Side-chain changes in a minibinder against a heme-degrading domain-containing protein

The starting design is an 86-residue minibinder that rests on a heme-degrading domain-containing protein from Eubacteriales, using the end of its third helix, the following loop and several strands. All structures and binding effects described here come from computation and are not experimental observations.

Target sequence: MYDEALLKELTELENTVRFDSFDFNDAYALGSALRAAGEKAPKPIAVRIVLDGMILYQSFLPGTDATNNNWMDKKQRTVQLTGTTSLRAAVERELYGAKAPWQHDEEHYAFCGGGFPLYVNGEFRGAAIISGLPHLKDHALLCETVKAYWESKKK

Starting design: MDKADLQKMSKDELIKYAEEHSEEFKELYDEEFSDGNAFYDPKTDEYIQPQKNSKGNLVLLVFKLDKNGKIVSVKKHTFKGGKLIS

In silico complex, binder last:
Amino acid sequence: MYDEALLKELTELENTVRFDSFDFNDAYALGSALRAAGEKAPKPIAVRIVLDGMILYQSFLPGTDATNNNWMDKKQRTVQLTGTTSLRAAVERELYGAKAPWQHDEEHYAFCGGGFPLYVNGEFRGAAIISGLPHLKDHALLCETVKAYWESKKK
Amino acid sequence: MDKADLQKMSKDELIKYAEEHSEEFKELYDEEFSDGNAFYDPKTDEYIQPQKNSKGNLVLLVFKLDKNGKIVSVKKHTFKGGKLIS
Repeated sequence: MYDEALLKELTELENTVRFDSFDFNDAYALGSALRAAGEKAPKPIAVRIVLDGMILYQSFLPGTDATNNNWMDKKQRTVQLTGTTSLRAAVERELYGAKAPWQHDEEHYAFCGGGFPLYVNGEFRGAAIISGLPHLKDHALLCETVKAYWESKKK
Repeated sequence: MDKADLQKMSKDELIKYAEEHSEEFKELYDEEFSDGNAFYDPKTDEYIQPQKNSKGNLVLLVFKLDKNGKIVSVKKHTFKGGKLIS
């Protein structure tokens, strides 16, 4: 159910899981962790890490295809436009309605889980994105893996 | 009807099924069909991607990909109350 409690949970997660530093090697490490998590999932996934407009990591497990690329493009656009998870964009649209033209544009923007904003040193820098599972499971796997990587860097 | 049976349908069959069963399709979107579960019609070379619009209505995006995987055509079918409205 998309409600205010979920919106609060997403907002808290997004404000908490932010990096002090994130370079090209981090993009490879996080992307590799997501691919490895996807190898254990019930369905294959595609993974993309974007930083400063550059795709620094992209991987397609066997069984994915061009539609996963299309989903990742749409999720990336949503995260880049909003600075939020793509699931939060869906929740806000449900709760508050579509207030801007892009919120009616399902051709180019995703309103589902699977995109996570990468903030580095307080600034929005990019996104971690997956595609292949039902969208709420994409969101959960993505958030769990990004959070675990973020925690590992704090030590 | 299960998701495996839906995966065998043509585009036109899916549109008819969605018109008759739009609430079931919306439930499947969250659980099964969103993201990575696009349908494909090999006779028309079209992909069919279920979505929800801003009003919570079922939408089917129908598109083709070129040889490089780029979208080259898009049609959007919107269902409200089990009725195709666009």

The binder's D30 and S34 hydrogen-bond to target H135, while its D35 lies against target W71, K75 and S131. Binder A38 and Y47 rest on target T67, and the stretch from binder Q49 to S54 runs past target K74, E106 and R93. Each design below is compared with the baseline, the best design up to that point, and every change is to the binder.

(1) E32T is predicted to weaken binding, and the baseline stands. Binder E32, in the third helix, only grazes target K43 and P134, and the variant has no reliable pose. Such light contacts explain little, although threonine's branched side chain is generally less suited to a helix.

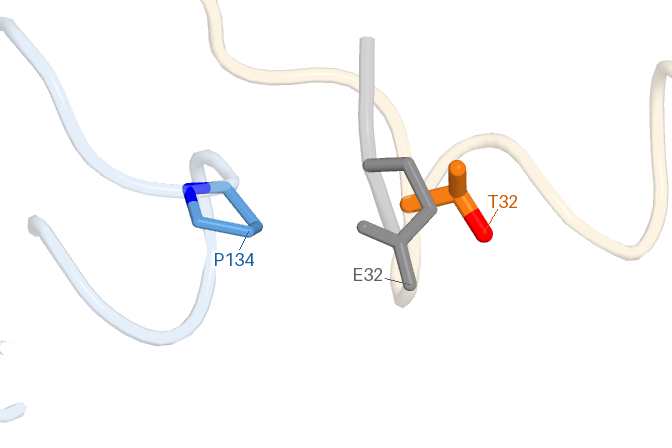
E32T beside target P134, with the old side chain in gray, the new one in orange and target residues in blue. Throughout, dashed lines are the polar contacts of just the one model drawn; the text goes by what most predictions agree on, which may be fewer bonds.

(2) The complex bearing N53E is predicted to be looser, so the change is dropped. Binder N53, in the first strand, hydrogen-bonds to target R93 through its backbone. Glutamate might seem a natural partner for that arginine, but the variant cannot be placed with confidence, and the cause is unclear.

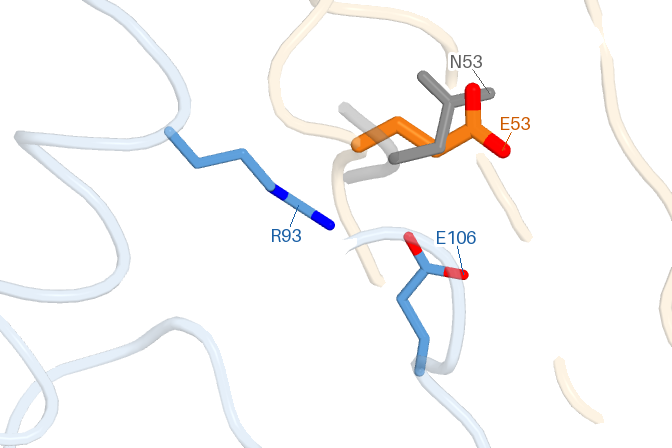
N53E with target R93 and E106.

(3) In the computation, D35R weakens binding and is discarded. Binder D35 forms a salt bridge with target K75 and hydrogen-bonds to target S131 and the G132 backbone. The variant has no dependable pose, plausibly because a long cation fits poorly where a short acid paired with lysine.

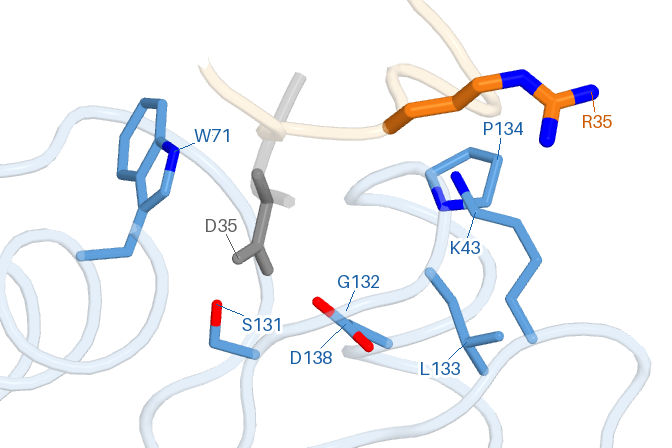
D35R among target W71, S131, G132 and D138.

(4) Applied to this binder, E31V is predicted to be detrimental and is not kept. Binder E31 just brushes target P134, and with valine the placement becomes uncertain. Branching within the third helix may be unfavorable, but the contacts offer no explanation.

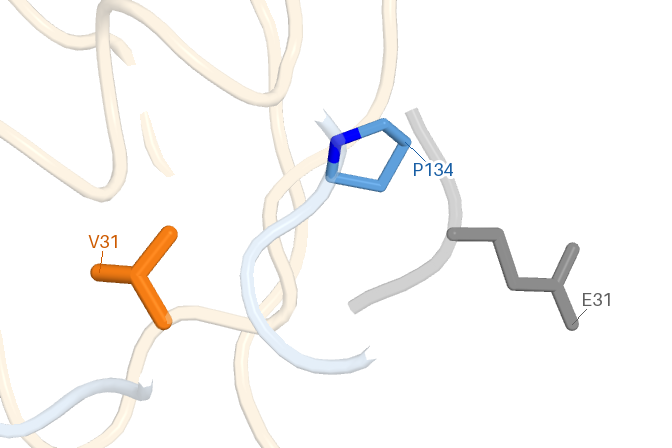
E31V near target P134.

(5) The predicted effect of D35T is reduced binding, which leaves the baseline in place. Threonine can hydrogen-bond, yet it cannot reproduce this loop aspartate's salt bridge with target K75. No trustworthy pose emerges, suggesting that a small polar group is insufficient here.

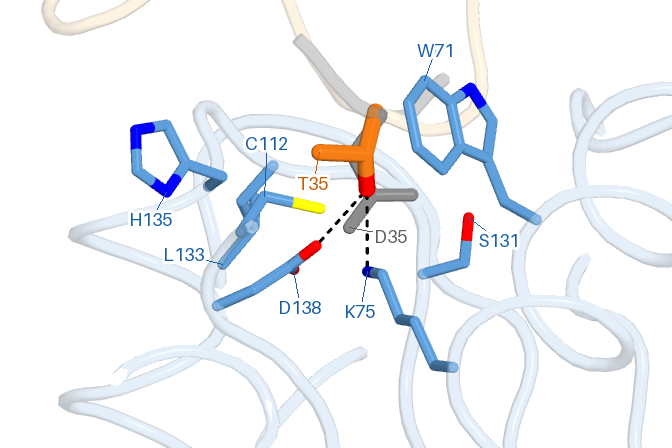
D35T with target W71, K75, S131 and D138.

(6) Q49V is expected to weaken binding and is set aside. Binder Q49, in the first strand, lies against target W71 and hydrogen-bonds to target K74. Valine suits strands but lacks both the reach and the polar tip, which may be why the variant finds no settled pose.

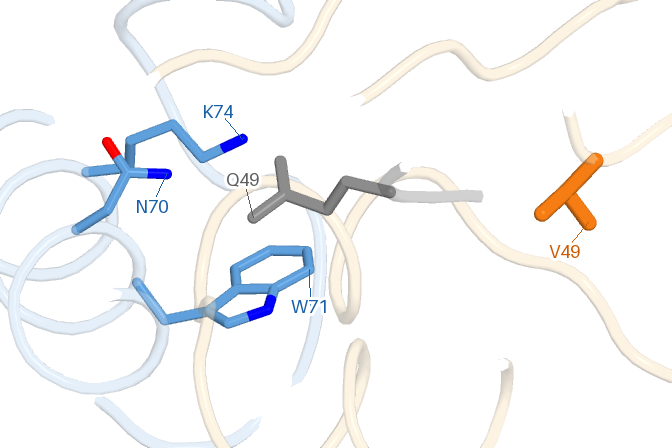
Q49V facing target N70, W71 and K74.

(7) With S34G the predicted complex is tighter, and this design becomes the baseline. Binder S34 lies against target H135 and hydrogen-bonds to its backbone, whereas glycine hardly reaches it. Binder D35 also loses its bond to the target G132 backbone. Since contacts are lost, the benefit may come from glycine letting the loop adopt a less strained shape.

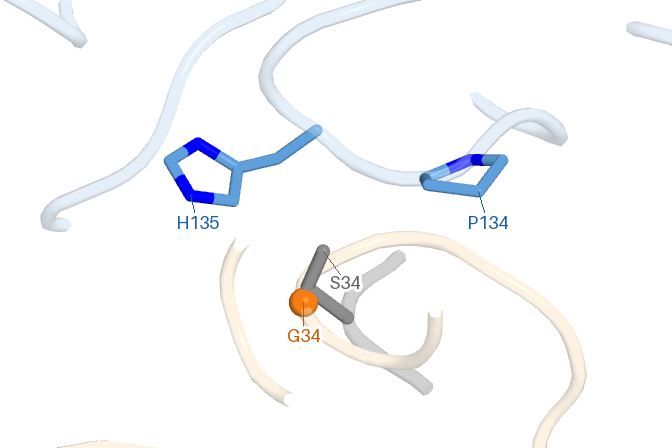
S34G beside target P134 and H135.

(8) The computation predicts stronger binding for Q49E, which is carried forward. Binder Q49 hydrogen-bonds to target N70 and K74; glutamate instead forms a salt bridge with K74 and hydrogen-bonds to target W71 while still lying against it. Binder D35 regains its bond to target G132, although binder A38 loosens from target T67. Adding a complementary charge at the same side-chain length probably accounts for the gain.

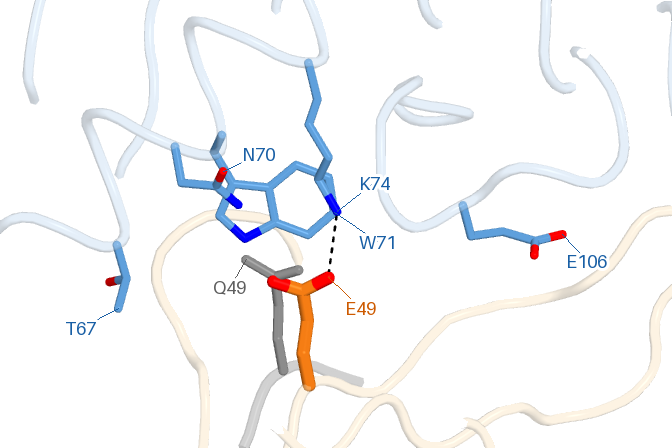
Q49E with target N70, W71 and K74.

(9) S54R is predicted to be highly detrimental and is rejected. Binder S54, in a loop, rests on target R93 and hydrogen-bonds to target H104. The variant has no reliable pose, perhaps because it brings a bulky positive group up against the target's arginine.

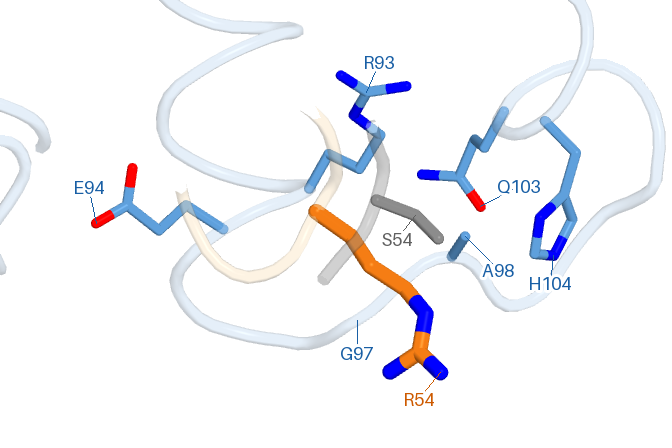
S54R near target R93, A98 and H104.

(10) Predicted binding with Y40K is comparable to the baseline, which is retained. Neither tyrosine nor lysine at this loop position keeps in contact with the target. Elsewhere, binder A38 and L65 settle against target T67 and A66, while binder D35 loses its bond to target G132, with no apparent net effect.

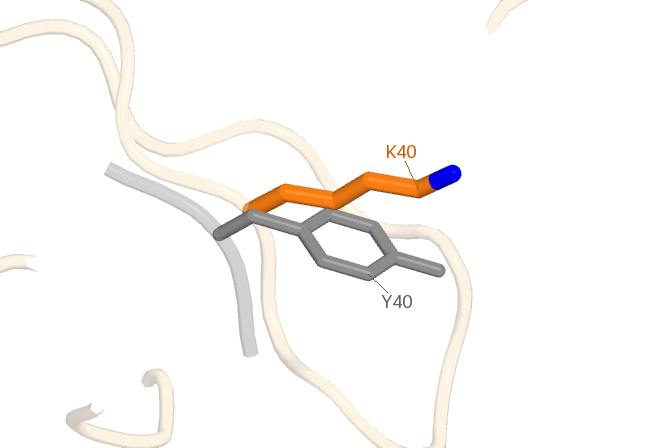
Y40K, with no target residue close enough to be drawn.

(11) D35E weakens predicted binding and is not adopted. Glutamate preserves the salt bridge with target K75 and the hydrogen bond to target S131, and extends to target C112, but the bond to the target G132 backbone disappears. Charge alone therefore seems insufficient: the site appears to suit the shorter reach of aspartate.

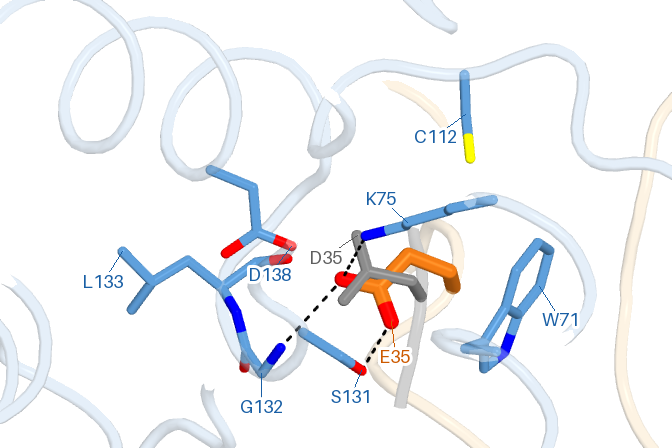
D35E among target W71, K75, C112, S131 and G132.

(12) The complex bearing Y47M is modelled as looser, so tyrosine stays. Binder Y47, in the first strand, rests on target T67, while methionine only skims target D65 and T67. A new backbone hydrogen bond from binder S54 to target E106 apparently cannot make up for the broad aromatic surface.

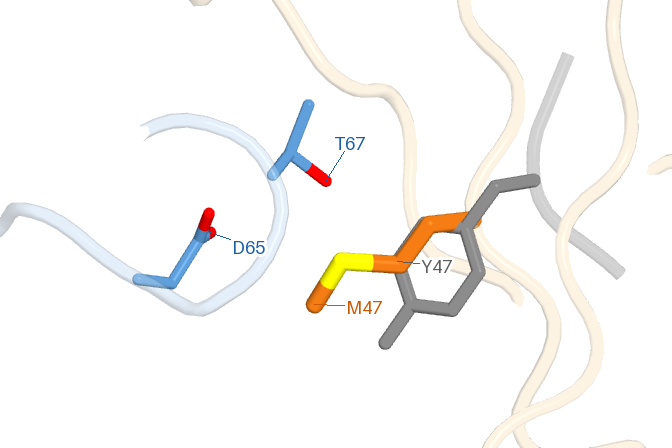
Y47M beside target D65 and T67.

(13) Q51N and I71M together are predicted to strengthen binding, and both enter the baseline. In the first strand, binder N51 still lies against target E106 but gives up glutamine's hydrogen bond to that backbone and its contact with target W71. In the third strand, binder M71 rests on target N70 as isoleucine did, and binder D30 newly meets target L136. These contacts do not clearly explain the gain, and neither change can be credited alone.

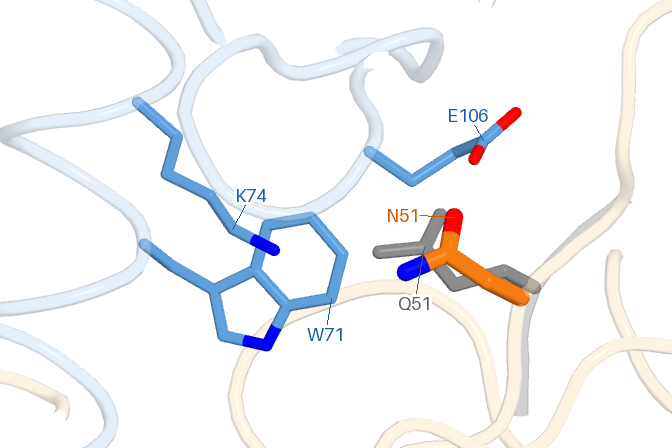
Q51N with target W71, K74 and E106.

(14) S54E is predicted to be roughly neutral, and the baseline is unchanged. Serine here rests on target R93; glutamate adds contact with target A98 and H104 but approaches the like charge of target E106. The extra contact and the repulsion may cancel.

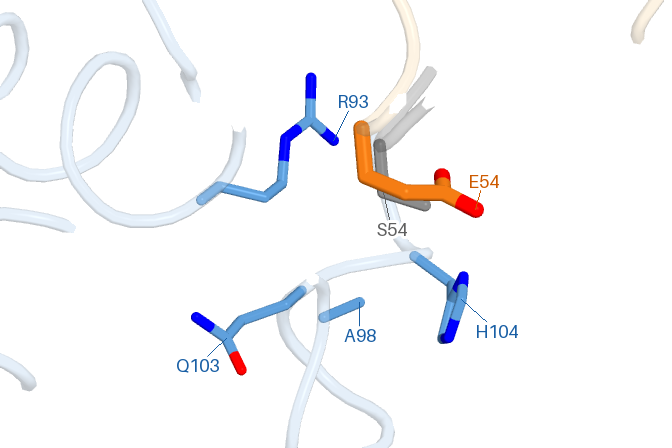
S54E near target R93, A98 and H104.

(15) The computed effect of A38P is a large improvement in binding, and it is kept. Alanine at this loop position scarcely reaches target T67, whereas proline sits against it. The backbone of binder D35 gains a hydrogen bond to target N68. Binder D30 moves onto target P134 and bonds to the H135 backbone instead of its side chain, while binder Y29 and D30 leave target H135 and L136, respectively. Proline probably both fills space and steadies the loop.

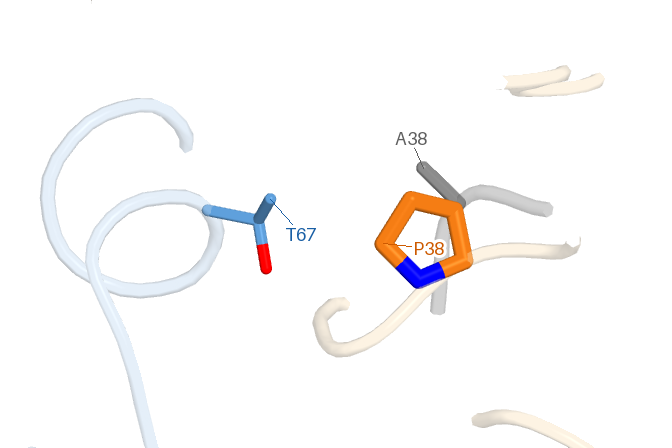
A38P against target T67.

(16) E32Q combined with D35S is predicted to weaken binding greatly, and neither is kept. Binder Q32 loses the backbone hydrogen bond that E32 makes to target K43. Binder S35 keeps its backbone bond to target N68 but loses the K75 salt bridge and the bonds to target S131, G132 and L133. Binder F33 moves against target W71 and C112, and binder D30 loses its hold. Earlier results at position 35 implicate D35S, though the changes are not separated.

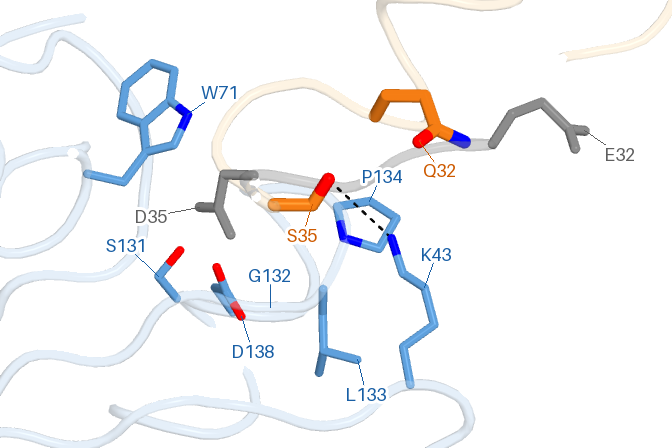
D35S and E32Q with target K43, W71, S131 and G132.

(17) N37Y yields a far looser predicted complex and is discarded. Binder N37 hydrogen-bonds to target D65 and, through its backbone, to target T67. Tyrosine gives up both and leans on target K43, while binder D30 and D35 lose the bonds gained with proline. The large ring seems to disturb the seating of the loop.

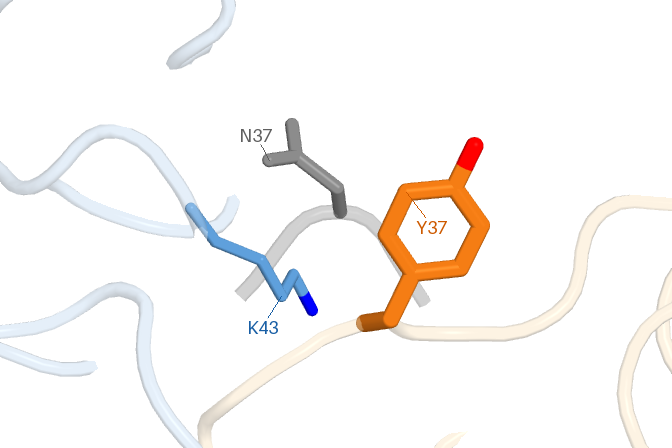
N37Y beside target K43.

(18) The computation predicts much weaker binding for D30M, so the baseline holds. Binder D30, in the third helix, rests on target P134 and hydrogen-bonds to the H135 backbone. Methionine lies instead against target W71 and C112 in a shifted pose, and binder D35 loses backbone bonds to target N68 and L133. The new hydrophobic contact apparently comes at the expense of this polar network.

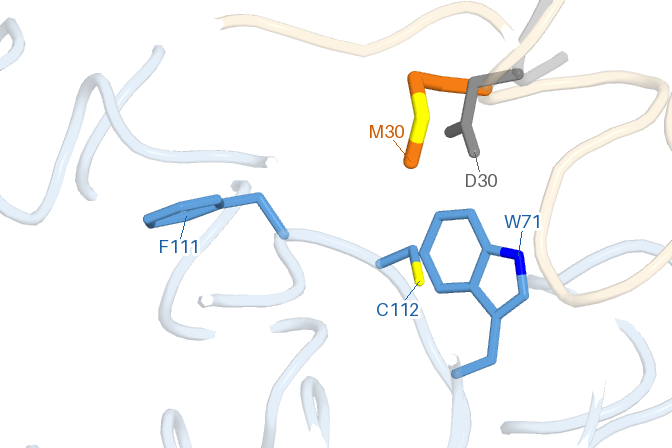
D30M with target W71, F111 and C112.

The best design overall is design 15, which carries S34G, Q49E, Q51N, I71M and A38P. It has a confidently modelled interface and is predicted to bind far better than the start.

Final design: MDKADLQKMSKDELIKYAEEHSEEFKELYDEEFGDGNPFYDPKTDEYIEPNKNSKGNLVLLVFKLDKNGKMVSVKKHTFKGGKLIS

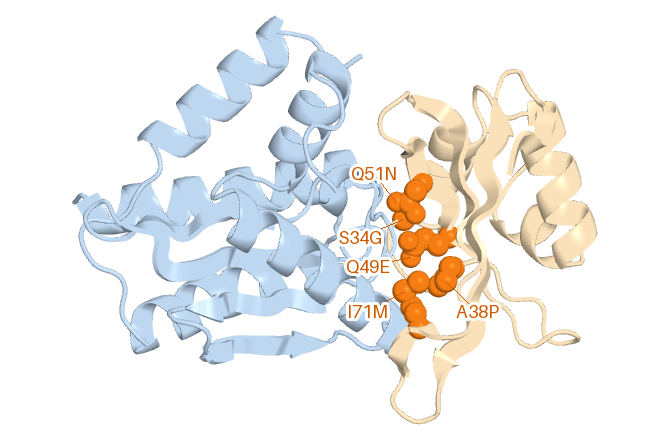
The final complex, with the target in pale blue, the binder in pale orange and side chains that differ from the start as orange spheres.

The predictions favor a binder anchored by aspartate at position 35, which pairs with target K75 and hydrogen-bonds along target S131 to L133. Around it they favor glycine at 34, proline at 38 against target T67, asparagine at 37 toward target D65, and aspartate at 30 toward the target H135 backbone. On the first strand, they favor glutamate at 49 between target W71 and K74, and tyrosine over methionine at 47. Binder N51 and M71 are supported only as a pair. Backbone bonds from binder K52 and N53 to target R93, and a salt bridge from binder K76 to target E106, persist from the start.

The predictions disfavor every replacement tried for binder D35, even glutamate, along with methionine at 30, tyrosine at 37, valine at 49, glutamate at 53 and arginine at 54. Valine at 31 and threonine at 32 also fare poorly in the third helix. Overall, the modelled target prefers acids of suitable length opposite its lysines and a compact loop that keeps its backbone hydrogen bonds.